# Mutations at the interface of a minibinder with the ribonuclease P protein

The target was the protein component of bacterial ribonuclease P, the enzyme that trims the 5′ leader from precursor tRNAs. Its site consisted of an exposed β-strand flanked by arginine-rich helices. The starting design was a 68-residue minibinder. All structures and binding effects described here were computed, and none was measured experimentally.

Target sequence: MPRRARLGRGTELTACWEEGRKLRTPSLDLAWRANQAGHPRLGIVVPRFQQTAVARNRLRRRLREVLRRGPLHTLPPVDLVVRAKRTAYAASFAVLRAELTEATARIA

Starting binder sequence: EEIEFKVPGYEDATYYASIDGSYIIFTAVFNNPENEDEVIEFEEAFEGPIDSDDFKSALDEFLAWPNQ

Predicted structure:
């Protein structure tokens, strides 16, 4: 049985945080490590921080959009996990895009 | 264009498929089983002929839960 989806749950995320390279931005924590899949695999983690489910889903979708517009297509074969800090909920799309663009450029 | 779907046997997650250039992007969204206050999203992009056996196998691997 293939293990890709299971490896995408907690185990792959934990491995990135425990074994990967890390970078912090004002709104985000990033962790990444090389993978054997031959292409980027992206994880987004959005803690609730006492926000509504609507606000949490909005933030998740904003982060997804930024990652899809560039990093998903340009990163080397890494697993990348992006965890939102509390301040990400107040950040504009432009701020999140700028932070992610600069951070992921350091991975290439 | 994004298509939302459920997979029988994997009801914990909501899946999406979308097209971006030559890529098909699959997304799985679910609550962290170890911390229900966290939402996790996994994305993987696949490139290549969508009618090939290789694509079908890669999709099956993405959708499958280990040891379910």
């Amino acid at each position: 049985m293939p293990r890709r989806a299971r490896l995408g749950r907690g185990t792959e995320l934990t491995a990135c945080w425990e074994e990967g390279r890390k970078l912090r931005t004002p709104s985000l924590d990033l962790a990444w490590r090389a993978n054997q899949a031959g292409h980027p695999r992206l994880g987004i983690v959005v803690p609730r921080f006492q926000q509504t489910a609507v606000a949490r889903n909005r933030l998740r979708r904003r982060l997804r959009e930024v990652l899809r517009r560039g990093p998903l297509h340009t990163l080397p074969p890494v697993d990348l996990v992006v965890r939102a800090k509390r301040t990400a909920y107040a950040a504009s799309f432009a701020v999140l895009r700028a932070e992610l663009t600069e951070a992921t450029a350091r991975i290439a | 264009e994004e298509i939302e779907f459920k997979v029988p046997g994997y009801e914990d997650a909501t899946y999406y498929a979308s097209i971006d250039g030559s890529y098909i992007i699959f997304t799985a969204v679910f609550n962290n089983p170890e911390n229900e206050d966290e939402v996790i999203e996994f994305e993987e992009a696949f490139e290549g002929p969508i009618d090939s056996d290789d694509f079908k196998s890669a999709l099956d691997e993405f959708l499958a839960w280990p040891n379910q």

In the starting model, the binder's fourth strand paired through backbone hydrogen bonds with target Leu42, Ile44 and Val46. Binder Glu2, Glu41 and Glu43 formed salt bridges along the target helix carrying Arg60, Arg64 and Arg68.

## The paired strand and its preceding loop

The first step mutated binder valine 39 to isoleucine, and what this did, in essence, was boost predicted binding. Val39 had made a backbone hydrogen bond with target Val46 and rested against target Arg56. Ile39 kept both contacts and also packed against target Val46 and Arg60. Its extra carbon probably filled spare room while preserving the β-branched shape that suits a strand. This design became the running best.

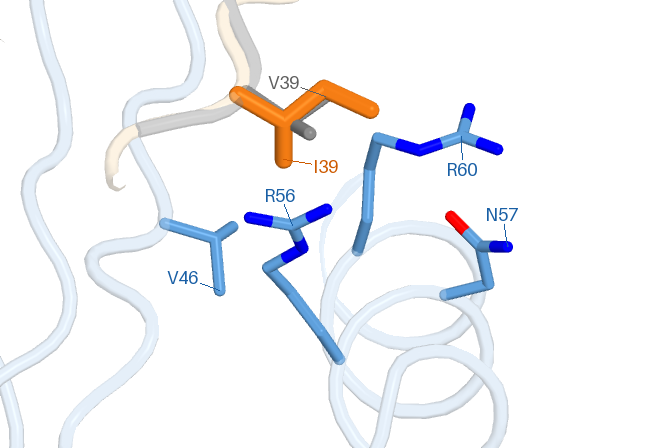
Binder valine 39 (gray) to isoleucine (orange), with target Val46, Arg56, Asn57 and Arg60 in blue. Here and below, any dashes link polar atoms that lie close in one sampled model; the text follows the consensus of the predictions, so the two can differ.

Glutamate 34 to asparagine yielded a binder predicted to grip the target less firmly than the running best. Neither residue made a lasting target contact from this loop position, although binder Glu41 stopped packing against target Arg64. Removing a negative charge may have reduced long-range attraction to the basic target, but the contacts offered no direct explanation.

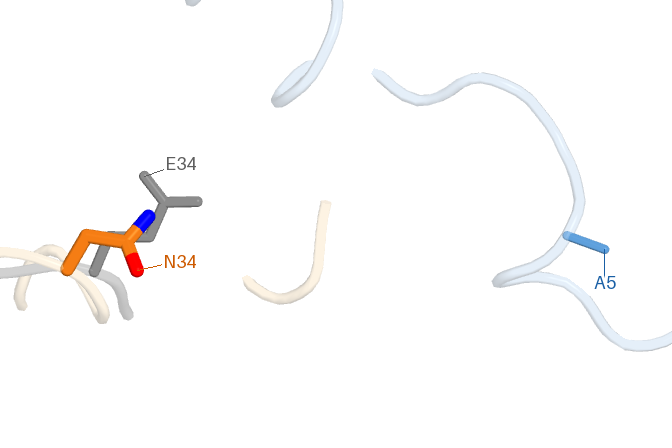
Binder glutamate 34 to asparagine, shown with target Ala5.

## The flanking helices

For this binder, glutamate 2 to aspartate hindered modelled binding. On the first strand, Glu2 had formed a salt bridge with target Arg64, whereas Asp2 bridged to both Arg64 and Arg68. The contacts therefore did not account for the decline; one possible cause was aspartate's lower preference for β-strands.

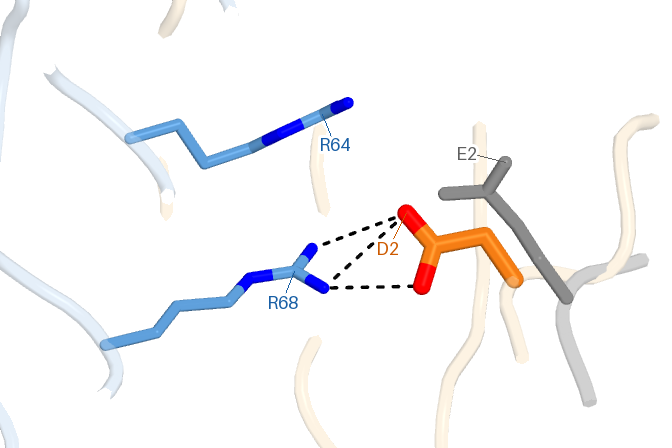
Binder glutamate 2 to aspartate, beside target Arg64 and Arg68.

On the next prediction, threonine 27 to glutamate would make binding far weaker. Thr27, on the binder's third strand, had hydrogen-bonded to target Arg68. The variant could not be placed reliably on the target, so its contacts were unknown. Binder Glu2, Glu41 and Glu43 already engaged the nearby arginines, and another carboxylate may have crowded like charges together.

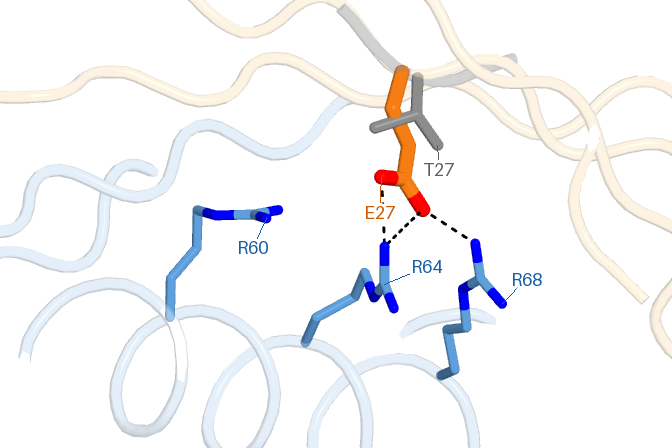
Binder threonine 27 to glutamate, with target Arg60, Arg64 and Arg68.

The effect of tryptophan 65 to phenylalanine was to reduce predicted binding. In the running best, Trp65 on the binder's helix lay against target Arg9 and Leu13. Phe65 reached only Arg9, suggesting that the smaller ring covered too little of this surface.

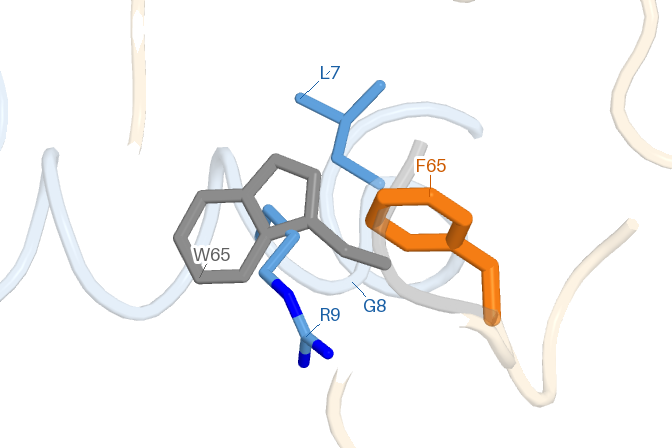
Binder tryptophan 65 to phenylalanine, with the earlier binder superimposed on the new pose near target Leu7, Gly8 and Arg9.

Threonine 27 to histidine gave a binder expected to hold the target about as firmly as the running best. His27 preserved the hydrogen bond to target Arg68 and added hydrogen bonding and packing with target Arg64. However, binder Glu2 lost its salt bridge to Arg64, and binder Glu43 no longer leaned on Arg68, so gains and losses may have cancelled. The position apparently tolerated a larger, largely neutral residue better than an acidic one. Thr27 was retained.

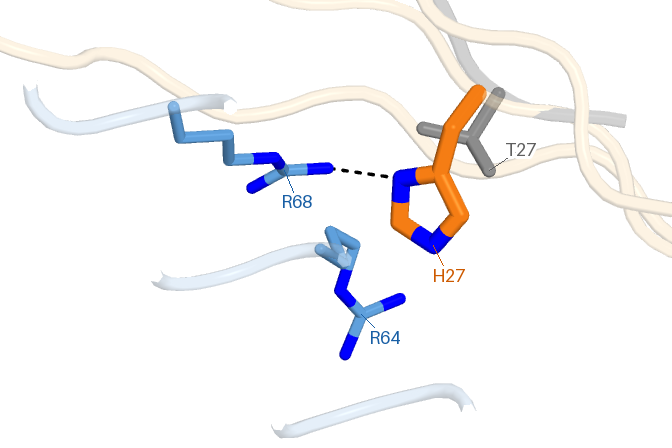
Binder threonine 27 to histidine, next to target Arg64 and Arg68.

In this design, tyrosine 23 to threonine was predicted to hinder binding. Tyr23, on the binder's third strand, had packed against target His73, while Thr23 made no persistent contact. Binder Ile39 also lost its packing with target Val46, although binder Glu2 regained a salt bridge to target Arg68. Threonine was probably too short to replace the aromatic ring.

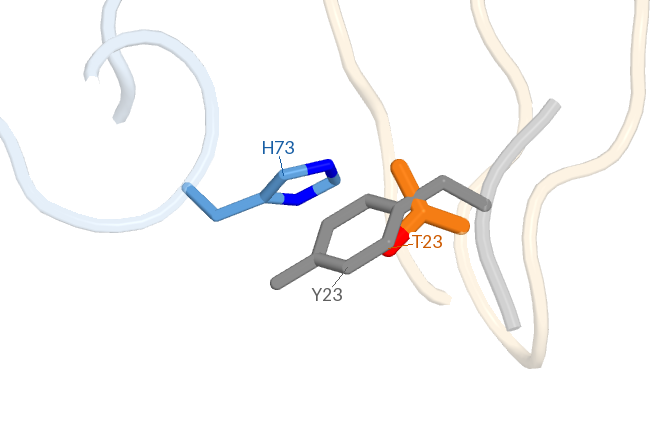
Binder tyrosine 23 to threonine, shown with target His73.

## The middle of the paired strand

According to the model, phenylalanine 42 to valine would make binding little different. In the running best, binder Phe42 lay against target Arg9, Arg41 and Leu42, whereas Val42 only grazed target Leu42 and Gly43. Either the ring's contacts contributed little, or valine's strong strand preference may have offset their loss. Phe42 stayed in place.

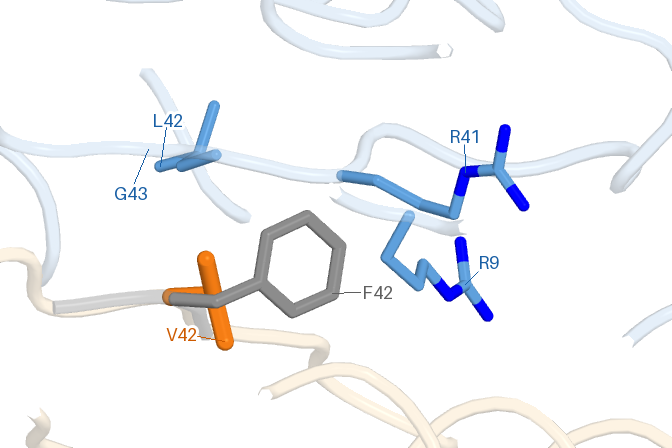
Binder phenylalanine 42 to valine, among target Arg9, Arg41, Leu42 and Gly43.

What phenylalanine 42 to glutamate did was sharply reduce predicted binding. No dependable bound arrangement emerged to compare with the packing of Phe42. Taken with the valine result, this suggested that nonpolar character mattered more here than size. A carboxylate would be costly to shield from water, even with target arginines nearby.

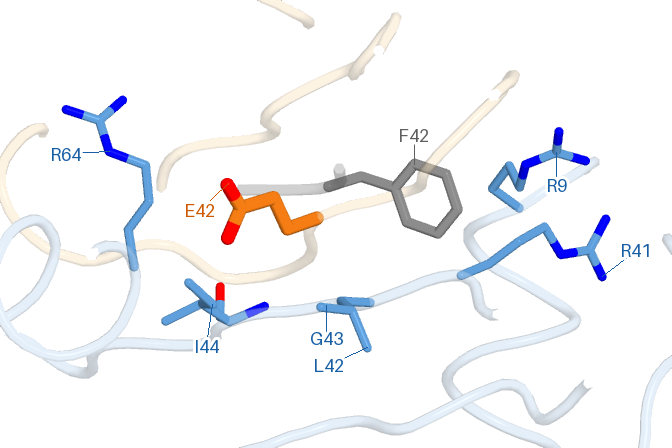
Binder phenylalanine 42 to glutamate, with the variant superimposed on the earlier pose near target Arg9, Arg41, Leu42, Gly43, Ile44 and Arg64.

Glutamate 43 to aspartate produced a binder computed to grip the target more firmly than the running best. Glu43 had packed against target Arg64 and Arg68 and formed a salt bridge with the latter. In this model Asp43 kept only the backbone hydrogen bond to target Leu42, while binder Glu2 picked up a salt bridge to Arg68. The shorter side chain may have eased crowding around the arginines, although the contacts alone did not explain the gain. The mutation was carried forward with Ile39.

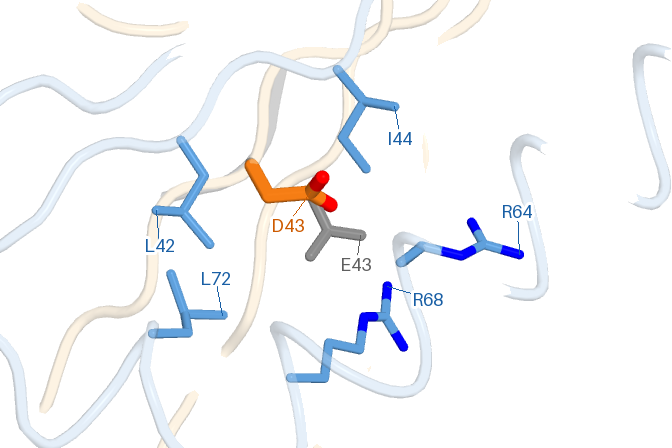
Binder glutamate 43 to aspartate, with target Leu42, Ile44, Arg64, Arg68 and Leu72.

## The histidines at the rim

For this binder, aspartate 20 to tyrosine hindered predicted binding. Asp20, on the second strand, had hydrogen-bonded to target His73. Tyr20 instead lay across target Arg68, Arg69 and His73. The broader contact apparently did not repay the loss of a hydrogen bond and of a negative charge near a basic helix.

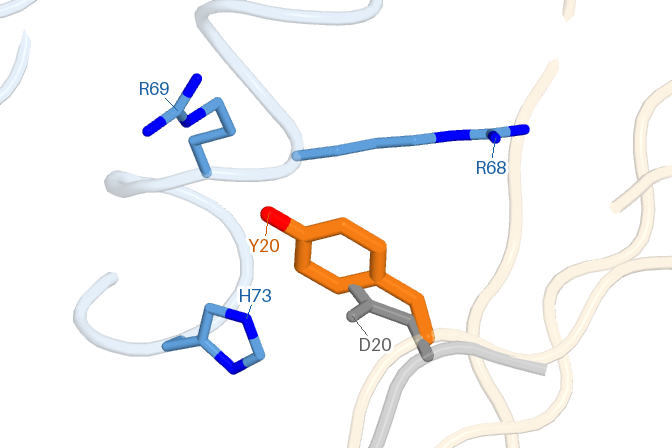
Binder aspartate 20 to tyrosine, beside target Arg68, Arg69 and His73.

As modelled, glutamate 44 to phenylalanine would make binding much weaker. Glu44, on the binder's paired strand, had hydrogen-bonded to target His39 and packed against both His39 and Arg41. Phe44 retained only the packing with His39. This polar, basic patch probably favored a charged hydrogen-bond acceptor, a role that a phenyl ring could not fill.

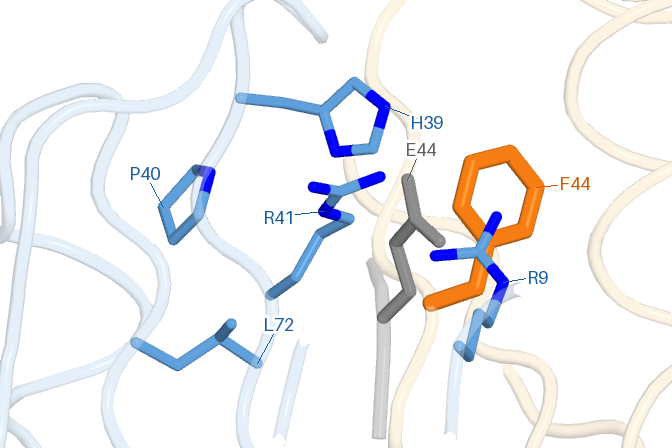
Binder glutamate 44 to phenylalanine, with target Arg9, His39, Pro40, Arg41 and Leu72.

## The periphery and the target's N-terminal segment

The net effect of phenylalanine 30 to arginine was to reduce computed binding. Neither residue held a steady target contact from this third-strand position. Elsewhere, binder Ile40 and Asp43 gained packing with target Leu13 and Arg64, respectively, and binder Glu2 lost its salt bridge to target Arg68. These shifts gave no clear cause. Arginine may have disturbed the binder's own packing or been repelled by the basic target.

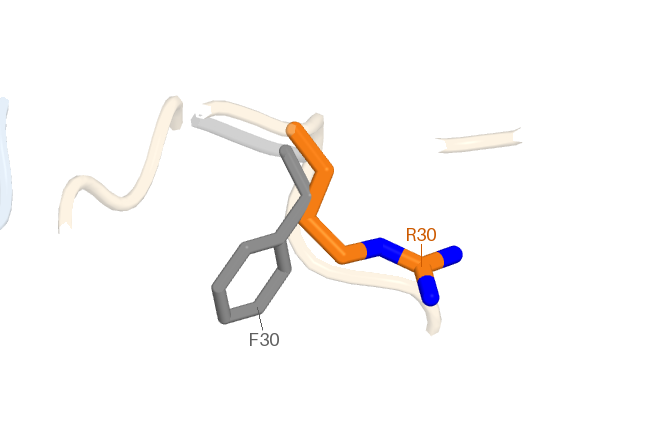
Binder phenylalanine 30 to arginine, with no target residue near enough to be drawn.

Glutamine 68 to serine yielded a binder predicted to grip about as firmly as the running best. At the binder's C-terminus, Gln68 had only brushed target Arg6, Leu7, Gly8 and Arg9, and Ser68 made similarly faint contact with Arg6 and Gly8. Target Arg9 gained a backbone hydrogen bond with binder Glu61 and packing with binder Phe62, without evident benefit. The terminal side chain appeared to matter little in this design, and the mutation was not kept.

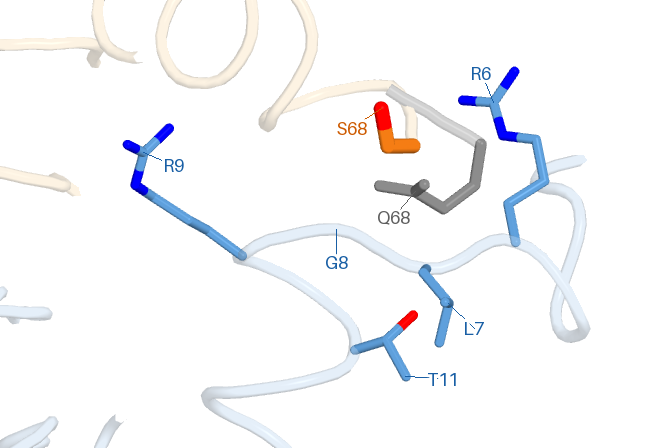
Binder glutamine 68 to serine, near target Arg6, Leu7, Gly8, Arg9 and Thr11.

In this binder, proline 66 to valine greatly helped predicted binding. Pro66, in the binder's helix, had lightly touched target Leu7, and Val66 only skimmed target Arg9. The larger changes lay elsewhere: Arg9 gained a salt bridge with binder Asp12, a hydrogen bond with binder Tyr15 and packing with binder Phe30, while binder Glu2 lost its bridge to target Arg68. Proline restricts the backbone and lacks an amide hydrogen, so replacing it may have let the helix settle differently and admit Arg9 among these residues. The variant became the running best.

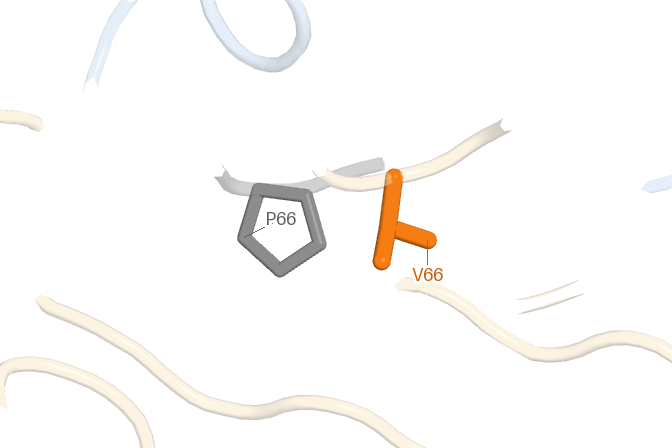
Binder proline 66 to valine, with no target residue close enough to appear.

On the prediction for tyrosine 15 to arginine, binding would be far weaker. Tyr15, on the binder's second strand, had hydrogen-bonded to target Arg9, whereas Arg15 found no stable partner on the target. The salt bridge from binder Asp12 to Arg9 also disappeared, as did the contacts of binder Thr27 with target Arg68 and binder Phe42 with target Gly43. New packing of binder Tyr10 against Arg9 and binder Asp43 against target Leu42 did not compensate. A positive charge probably disrupted the site that held the target's arginine, and Tyr15 was retained.

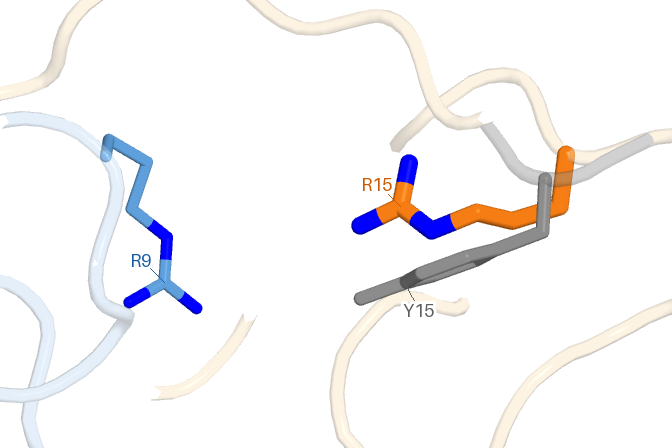
Binder tyrosine 15 to arginine, shown with target Arg9.

## The whole interface

The best design overall combined valine 39 to isoleucine, glutamate 43 to aspartate and proline 66 to valine. It was predicted to bind far better than the starting design, and its interface was modelled with confidence.

Final binder sequence: EEIEFKVPGYEDATYYASIDGSYIIFTAVFNNPENEDEIIEFDEAFEGPIDSDDFKSALDEFLAWVNQ

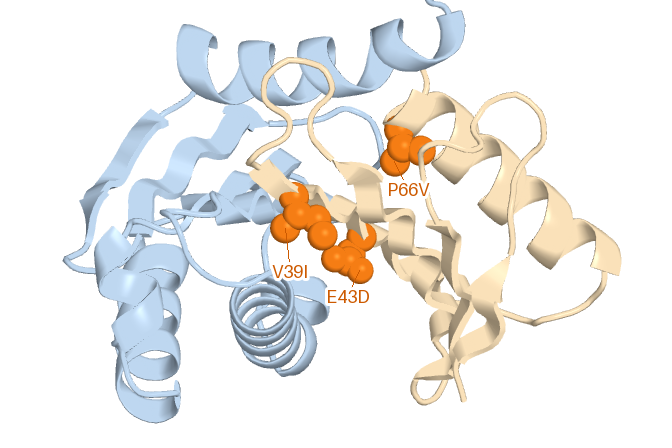
The final complex, with the target in pale blue, the binder in pale orange, and the mutated binder side chains Ile39, Asp43 and Val66 as orange spheres.

The predictions favored a binder strand paired with target Leu42 through Val46. Along that binder strand, they preferred isoleucine over valine at position 39, a nonpolar residue at 42, the shorter acid at 43 and a hydrogen-bonding glutamate at 44. Target Arg60, Arg64 and Arg68 were met by binder Glu2, Glu41 and Asp43, the last forming a salt bridge to Arg68 in the final model. Along the same target helix, the predictions favored a neutral hydrogen-bonding residue at binder position 27, an aromatic ring at 23 and aspartate over tyrosine at 20. Near the target's N-terminus, they favored binder Asp12, Tyr15 and Phe30 around target Arg9, with tryptophan at binder position 65 and valine in place of proline at 66.

The largest predicted penalties came from glutamate at binder position 27 or 42, phenylalanine at 44 and arginine at 15. Removing an acid or adding an arginine lowered predicted binding wherever it was tried, but so did the added acids. Against this basic target, the predictions thus favored negative charge at particular positions, with the nonpolar and neutral contacts between them preserved.